Side-chain edits in a minibinder for phosphopantetheine adenylyltransferase

The target is bacterial phosphopantetheine adenylyltransferase: MTRALYPGSFDPIHNGHIDIATRASAIFDELVLAIYDAPPKKKLLFTTEERLALAHEALAHLPNVNVITFTGLQVDCARQAEADVVVRGLRNVADFEYEYQIGSANRQLARNIELCCLFCNGEFSYLSATILKEVAGLGGDVSAWAPPHVQAALEVRFAELQAPPPPPTPSKGRSSKLAHHG

The starting binder has 63 residues: PSRREILKETLIALVEAGYFEFAIFIIGNTLYGALPENKDPDRFERIIRRIAEENGLDVEIIR

Structure prediction before any mutation:
Amino acid sequence: MTRALYPGSFDPIHNGHIDIATRASAIFDELVLAIYDAPPKKKLLFTTEERLALAHEALAHLPNVNVITFTGLQVDCARQAEADVVVRGLRNVADFEYEYQIGSANRQLARNIELCCLFCNGEFSYLSATILKEVAGLGGDVSAWAPPHVQAALEVRFAELQAPPPPPTPSKGRSSKLAHHG
Amino acid sequence: PSRREILKETLIALVEAGYFEFAIFIIGNTLYGALPENKDPDRFERIIRRIAEENGLDVEIIR
């Protein structure tokens, strides 16, 4: 029985991620899609709970795929999930060195976890969560890049971000200081 | 040669041969290749087998 881990932020999951997960689910007996909970140095559009729910729905048709969240090192997540490999999507040869360097640091901590290079230079090779969010935020049509429930979530989130900010809540004496400088 | 070097050599050889959808990985002493549908599977296997033989690895092709 081989089990693979597919880690990432998935903010949000899109058709490129779903394609990789589908291909990996056909290769391995089980796939664990692992969503970073509060990844360092990243501004995320969706909360961890939202990203989990979006991914769960997007992958529900794949019976051997489980979706989880994790904190900390990928190697610890892979060990806890009892994964044999970590799946990395590559679009070109240059991506290999970066992804392998990440995997080598993880292997020093867990020697039995290997890298699966899933190379795909096809329909979704240039799709990223960044591009998806930029186009959706400008009101563009992203139906080719994300499932309908993910599109709806993007629409709601960007509508919230364009709403007028709520009035300031007075706290810690801030309103009294704003009244006078005298 | 390290597993990094073997995987990189395999990746380069497959990309140079015109393959653009595949997976490669090493578990134990076996180099695995997962083949995209109907794209010259014999050549795909020959490339992987050549590299595996040069490095003392077994081969497994997954469809």
């Amino acid at each position: 029985m081989t089990r693979a881990l597919y880690p990432g932020s998935f903010d949000p999951i899109h058709n490129g991620h779903i394609d990789i997960a589908t291909r990996a689910s056909a290769i391995f007996d089980e796939l664990v899609l692992a969503i970073y909970d509060a990844p360092p140095k990243k501004k995320l559009l969706f909360t961890t709970e939202e990203r989990l729910a979006l991914a769960h729905e997007a992958l529900a048709h794949l019976p051997n795929v489980n979706v989880i969240t994790f904190t900390g090192l990928q190697v610890d997540c892979a060990r806890q999930a009892e994964a044999d490999v970590v799946v990395r999507g590559l679009r070109n040869v240059a991506d290999f060195e970066y992804e392998y360097q990440i995997g080598s640091a993880n292997r020093q901590l867990a020697r039995n976890i290997e890298l699966c290079c899933l190379f795909c230079n096809g329909e979704f090779s240039y799709l990223s969560a960044t591009i998806l969010k930029e186009v959706a935020g400008l009101g563009g049509d992203v139906s080719a890049w994300a499932p309908p429930h993910v599109q709806a979530a993007l629409e709601v989130r960007f509508a919230e971000l364009q709403a007028p900010p709520p009035p300031p809540t007075p706290s810690k004496g801030r309103s009294s200081k704003l009244a006078h400088h005298g | 040669p390290s597993r990094r070097e073997i995987l990189k050599e395999t990746l380069i050889a497959l990309v140079e041969a015109g393959y653009f959808e595949f997976a490669i990985f090493i578990i134990g002493n076996t180099l695995y290749g997962a083949l995209p549908e109907n794209k010259d599977p014999d050549r795909f296997e020959r490339i992987i087998r050549r590299i595996a033989e040069e490095n003392g690895l077994d081969v497994e092709i997954i469809r």

The site centres on a target strand running through Cys117 and Phe119, which pairs with the binder's first strand through backbone hydrogen bonds. On one side, the binder's first helix lies against target Val93, Phe96, Glu97 and Tyr100. On the other, binder side chains meet target Arg23, Ile27 and Phe28. All structures and outcomes here are computed predictions, and real binding may differ. Each variant is made from, and compared with, the best design so far, called the parent.

1. The prediction for L11M with I24M is that binding is down. In the binder's helix, Met11 keeps target Phe96 and Phe119 but trades Val93 for Leu90. In its strand, Met24 retains the backbone hydrogen bond to target Cys117. Elsewhere, binder Arg4 loses its salt bridge to Glu97, and binder Phe20 its backbone bond to Asn121. Neither edit can be blamed alone, and neither is kept.

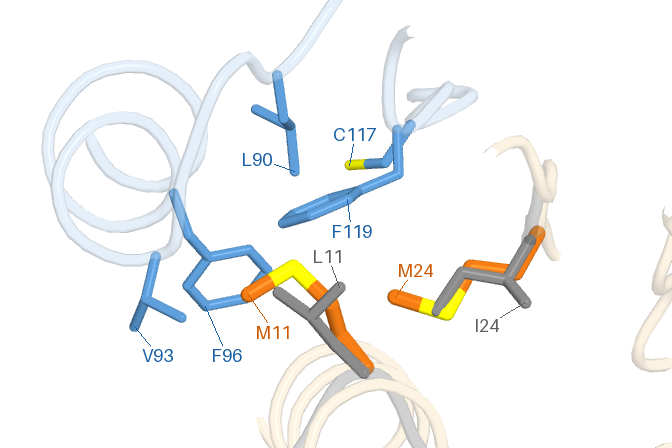
L11M and I24M near target Val93, Phe96, Cys117 and Phe119, with old side chains gray, new ones orange and target residues blue. Here and below, any dashes link polar atoms that lie close in one sampled model; the description keeps to bonds found in a majority of the models.

2. The modelled grip of the P36F variant on the target tightens. Pro36, in a binder loop, has no lasting contact with the target, whereas Phe36 rests against target Arg23 and Ile27. The ring probably helps by covering the isoleucine and the hydrocarbon stretch of the arginine. This variant becomes the parent.

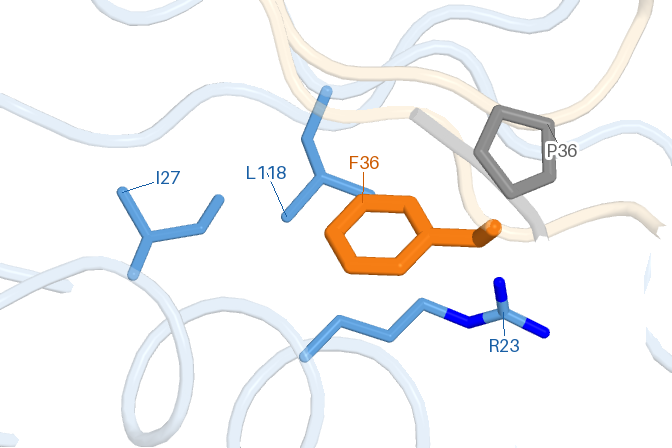
P36F with target Arg23, Ile27 and Leu118.

3. Computationally, the binder carrying I24M and F25M binds far less favorably than the parent. In the parent's first strand, Ile24 bonds to the backbone of target Cys117, and Phe25 sits against target Ile27, Phe28 and Cys116. The variant cannot be placed reliably, so its contacts are unknown. Two flexible side chains may support this strand poorly. Both edits are dropped.

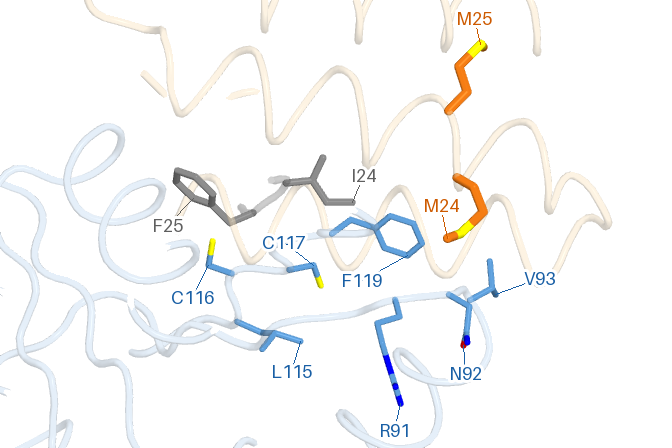
I24M and F25M laid onto the parent's pose, near target Cys116, Cys117 and Phe119.

4. For the I24H variant, the interface is predicted to bind far worse. Again no dependable bound arrangement emerges, but here a single edit is responsible. Histidine has the same backbone groups to offer target Cys117, which suggests that the shape, hydrophobicity or strand preference of isoleucine matters. The parent keeps Ile24.

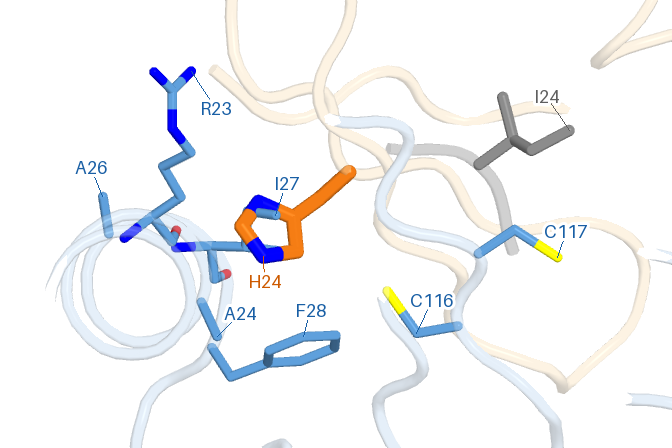
I24H laid onto the parent's pose, with target Ile27, Phe28, Cys116 and Cys117.

5. For F36I with I62Y, predicted binding is down. Binder Ile36 still meets target Arg23 but no longer reaches target Ile27. In the binder's third strand, Tyr62 only grazes that same isoleucine, against which Ile62 sits. Poorer coverage of this nonpolar residue is a plausible cause, shared in unknown proportion between the edits. The parent stands.

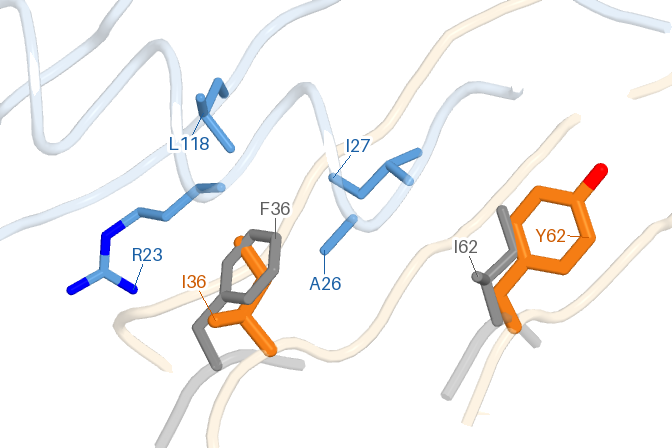
F36I and I62Y with target Arg23, Ala26, Ile27 and Leu118.

6. The computed grip of the F25Y variant neither tightens nor loosens. Binder Tyr25 touches target Ile27, Phe28 and Cys116, just as phenylalanine does. The ring appears to do the work, with the hydroxyl tolerated but adding nothing evident. The parent keeps Phe25.

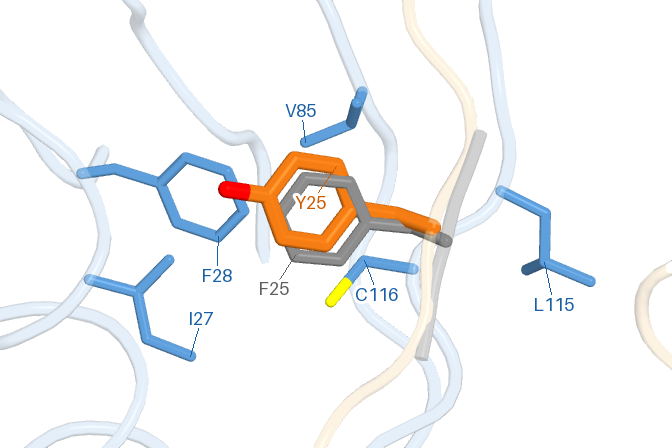
F25Y beside target Ile27, Phe28 and Cys116.

7. Computationally, the binder carrying F20M and F36W binds comparably to the parent. Binder Trp36 preserves the contacts with target Arg23 and Ile27 and adds Leu118. In the loop before the binder's first strand, Met20 loses the backbone bond and packing with target Asn121 and merely brushes Phe119 and Cys120. A gain and a loss may cancel, or both may be small. Neither edit is kept.

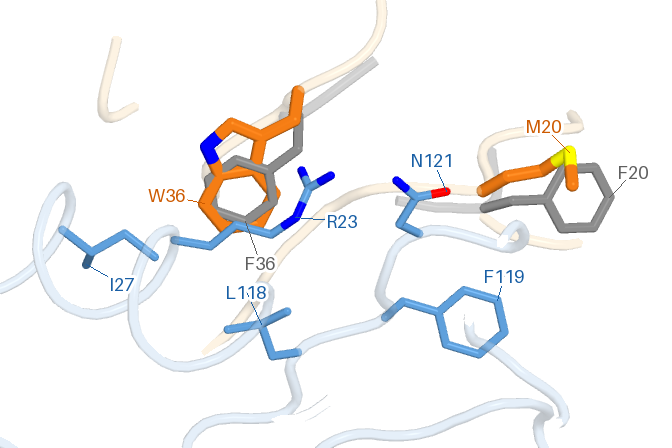
F20M and F36W with target Arg23, Ile27, Leu118, Phe119 and Asn121.

8. With I24V and F36D, the modelled interface binds worse. Binder Val24 keeps the backbone bond to target Cys117 with a shorter side chain. Binder Asp36 forms a salt bridge with target Arg23 but gives up target Ile27. The charge pair may be a poor exchange for nonpolar packing, although the valine could also contribute. The parent is unchanged.

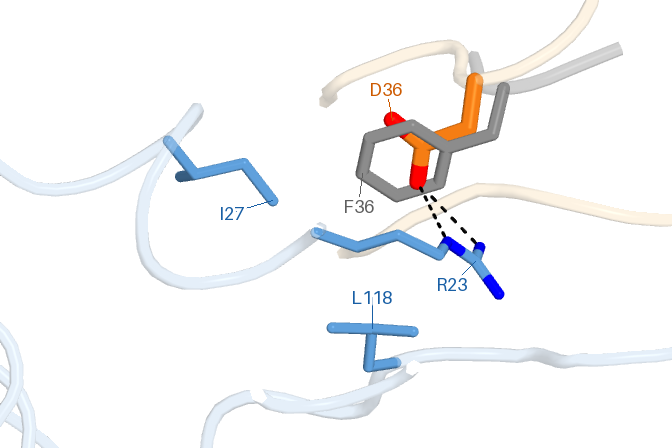
F36D with target Arg23, Ile27 and Leu118.

9. The prediction for L7F is that binding is down. Leu7, in the binder's helix, contacts target Phe96, and Phe7 reaches Tyr100 and Cys117 as well. However, binder Leu11, a turn along, loses target Val93 and Phe119. The larger ring seems to gain its contacts at a neighbor's expense, and Leu7 stays.

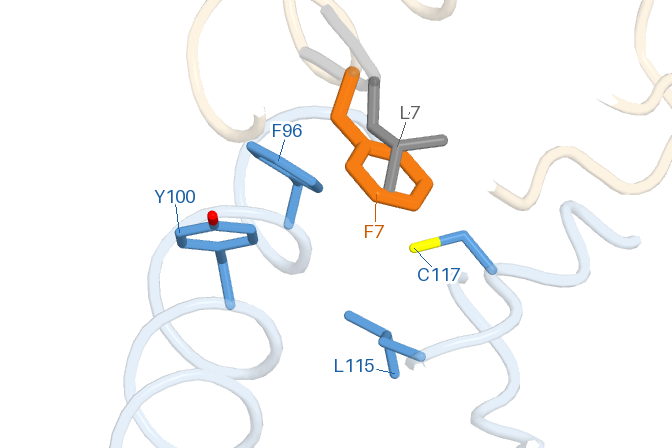
L7F among target Phe96, Tyr100, Leu115 and Cys117.

10. With F20E and I27L, the binder's grip is expected to tighten. Binder Glu20 keeps the backbone bond to target Asn121 without the packing that phenylalanine provides. In the binder's first strand, Leu27 meets target Asp84 where isoleucine meets Val85, and binder Val15 regains a contact with target Val93. These small shifts do not show which edit helps. Both pass into the new parent.

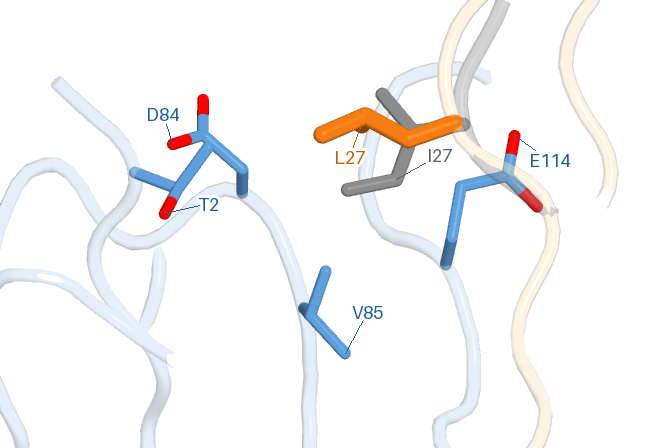
Binder edit I27L with target Thr2, Asp84, Val85 and Glu114.

11. Computationally, the binder carrying E20F binds far less favorably than the parent. The restored Phe20 lacks the backbone bond to target Asn121 and scarcely reaches Phe119. The binder shifts on the target, and its Leu27 leaves target Asp84. Glutamate is thus strongly preferred to phenylalanine when Leu27 is present, perhaps because the ring hinders seating of the loop in this setting. Glu20 stays.

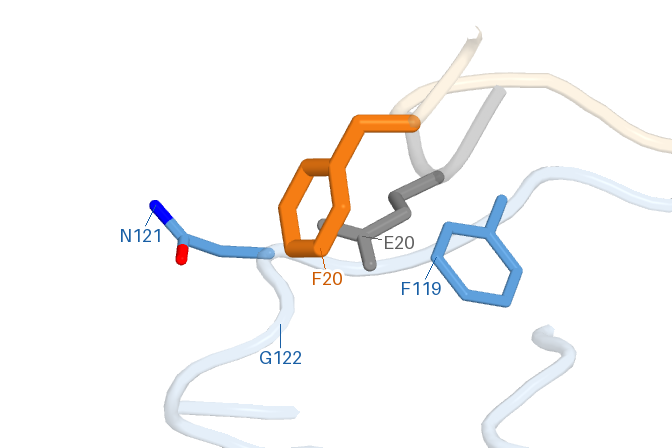
E20F near target Phe119, Asn121 and Gly122.

12. For the F36E variant, the interface is predicted to bind worse. Like aspartate before it, binder Glu36 forms a salt bridge with target Arg23 and loses target Ile27. With no second edit involved, this supports the inference that a ring spanning both residues is worth more than a matching charge. The parent keeps Phe36.

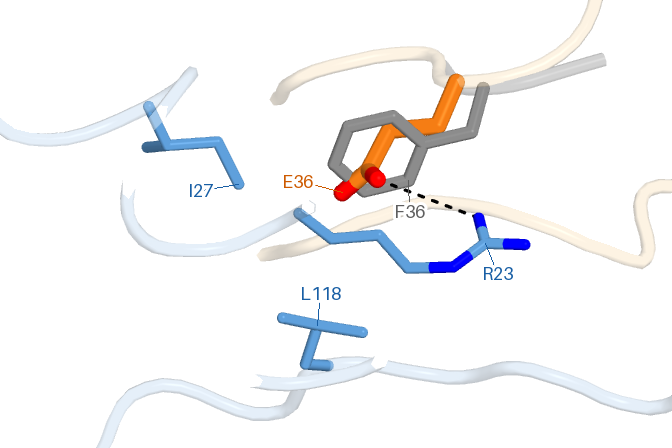
F36E with target Arg23, Ile27 and Leu118.

13. For E20G with F25L, computed binding is flat. Binder Gly20 holds the backbone bond to target Asn121, suggesting that the glutamate's charge is not essential. Binder Leu25 keeps target Phe28 and Cys116 but loses target Ile27, while binder Leu27 moves from target Asp84 to Glu114. The edits could offset each other, and neither is carried forward.

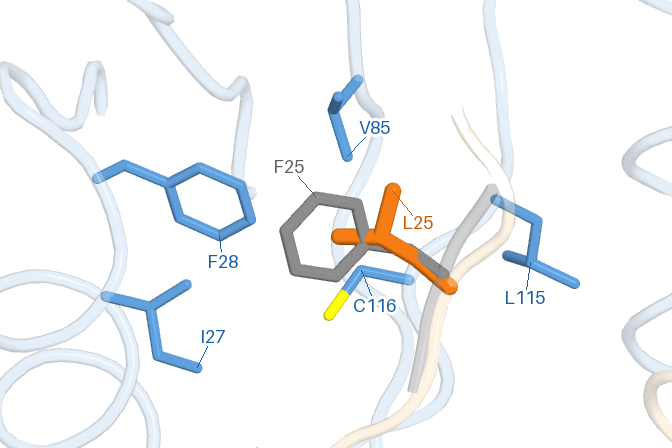
F25L beside target Ile27, Phe28 and Cys116.

14. The predicted grip of the R4L variant tightens. Arg4, early in the binder's helix, pairs with target Glu97 and touches Tyr100. Leu4 gives up the salt bridge and settles among target Tyr100, Gly103, Ser104, Arg107 and Leu115. Binder Glu5 also gains a hydrogen bond and packing with Tyr100. Fitting a compact nonpolar group here probably outweighs the lost charge pair, especially as binder Lys8 still pairs with Glu97. This variant becomes the parent.

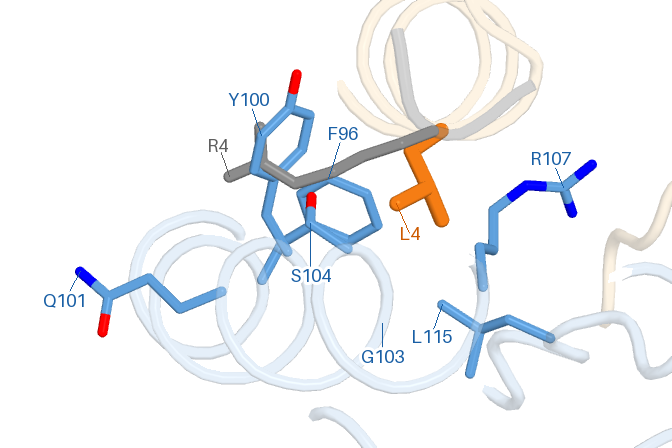
R4L among target Tyr100, Gly103, Ser104, Arg107 and Leu115.

15. Computationally, the binder carrying E21V and I24V binds less favorably than the parent. Both edits lie in its first strand. Val21 replaces a salt bridge to target Arg23 with simple packing, and Val24 keeps the backbone bond to target Cys117 but no longer packs against it. Binder Phe36 also loses a contact it has in the parent with target Leu118. Any of these losses could matter, and the parent stands.

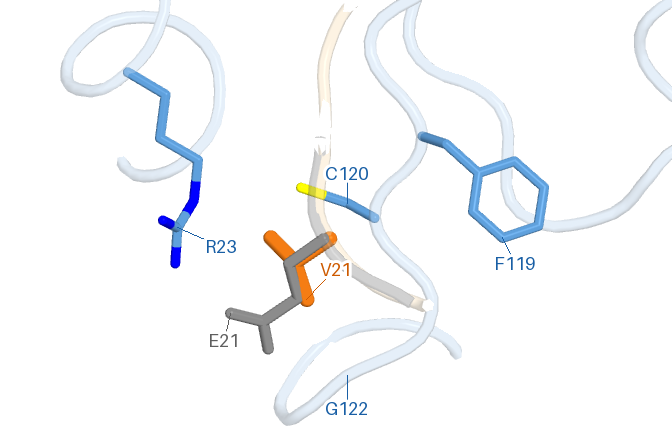
E21V with target Arg23, Phe119, Cys120 and Gly122.

16. For the R3Y variant, the modelled interface binds no differently. Arg3, in the binder's helix, forms a salt bridge with target Glu114 but lies near the like charge of target Arg107. Tyr3 simply rests against Glu114, and binder Leu4 loses touch with Arg107. Removing an attraction and a repulsion together may leave little net change. Arg3 stays.

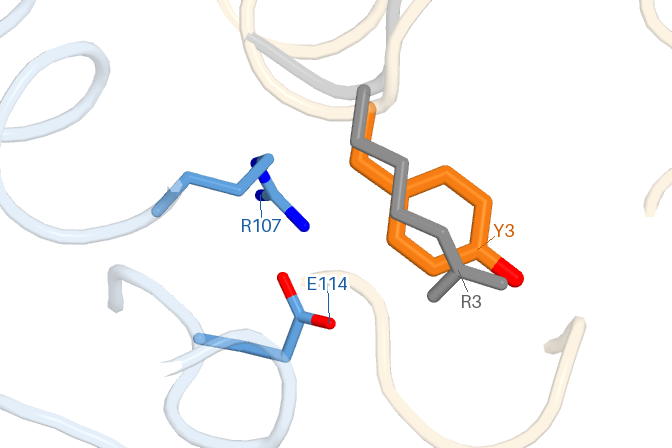
R3Y with target Arg107 and Glu114.

The best design is variant 14, which carries R4L, F20E, I27L and P36F and is predicted to bind far better than the start, with a confidently modelled interface. Its sequence is: PSRLEILKETLIALVEAGYEEFAIFILGNTLYGALFENKDPDRFERIIRRIAEENGLDVEIIR

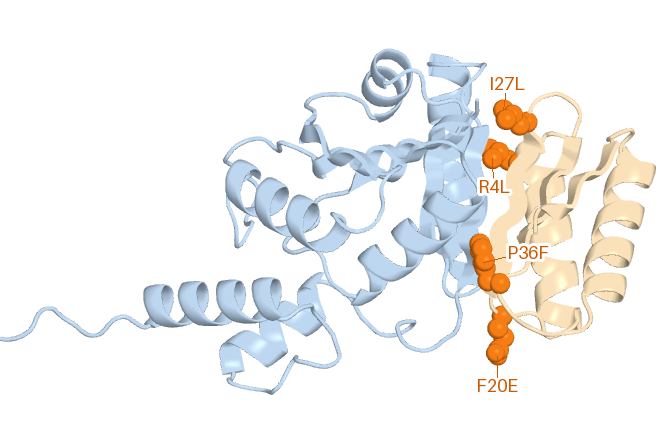
The final complex, with the target pale blue, the binder pale orange and side chains that differ from the start as orange spheres.

Against this target, the predictions favor a paired strand with nonpolar packing on both sides. Binder positions 20, 22 and 24 make backbone bonds to target Asn121, Phe119 and Cys117. Isoleucine is the favored choice at 24, where every variant with a replacement fares worse, although only histidine is tested alone. Position 20 suits glutamate and, in one paired edit, accepts glycine. Position 25 takes phenylalanine or tyrosine, and possibly leucine.

On one flank, the predictions favor leucines at binder positions 4, 7 and 11, covering target Val93, Phe96, Tyr100 and Leu115, though the evidence at 11 comes from a paired edit. On the other, they favor an aromatic ring at binder position 36 across target Arg23 and Ile27, with binder Glu21 supplying the salt bridge to that arginine. They disfavor phenylalanine at binder position 7, phenylalanine at 20 when binder Leu27 is present, and charged residues at 4 or 36 that make a salt bridge at the cost of nonpolar packing.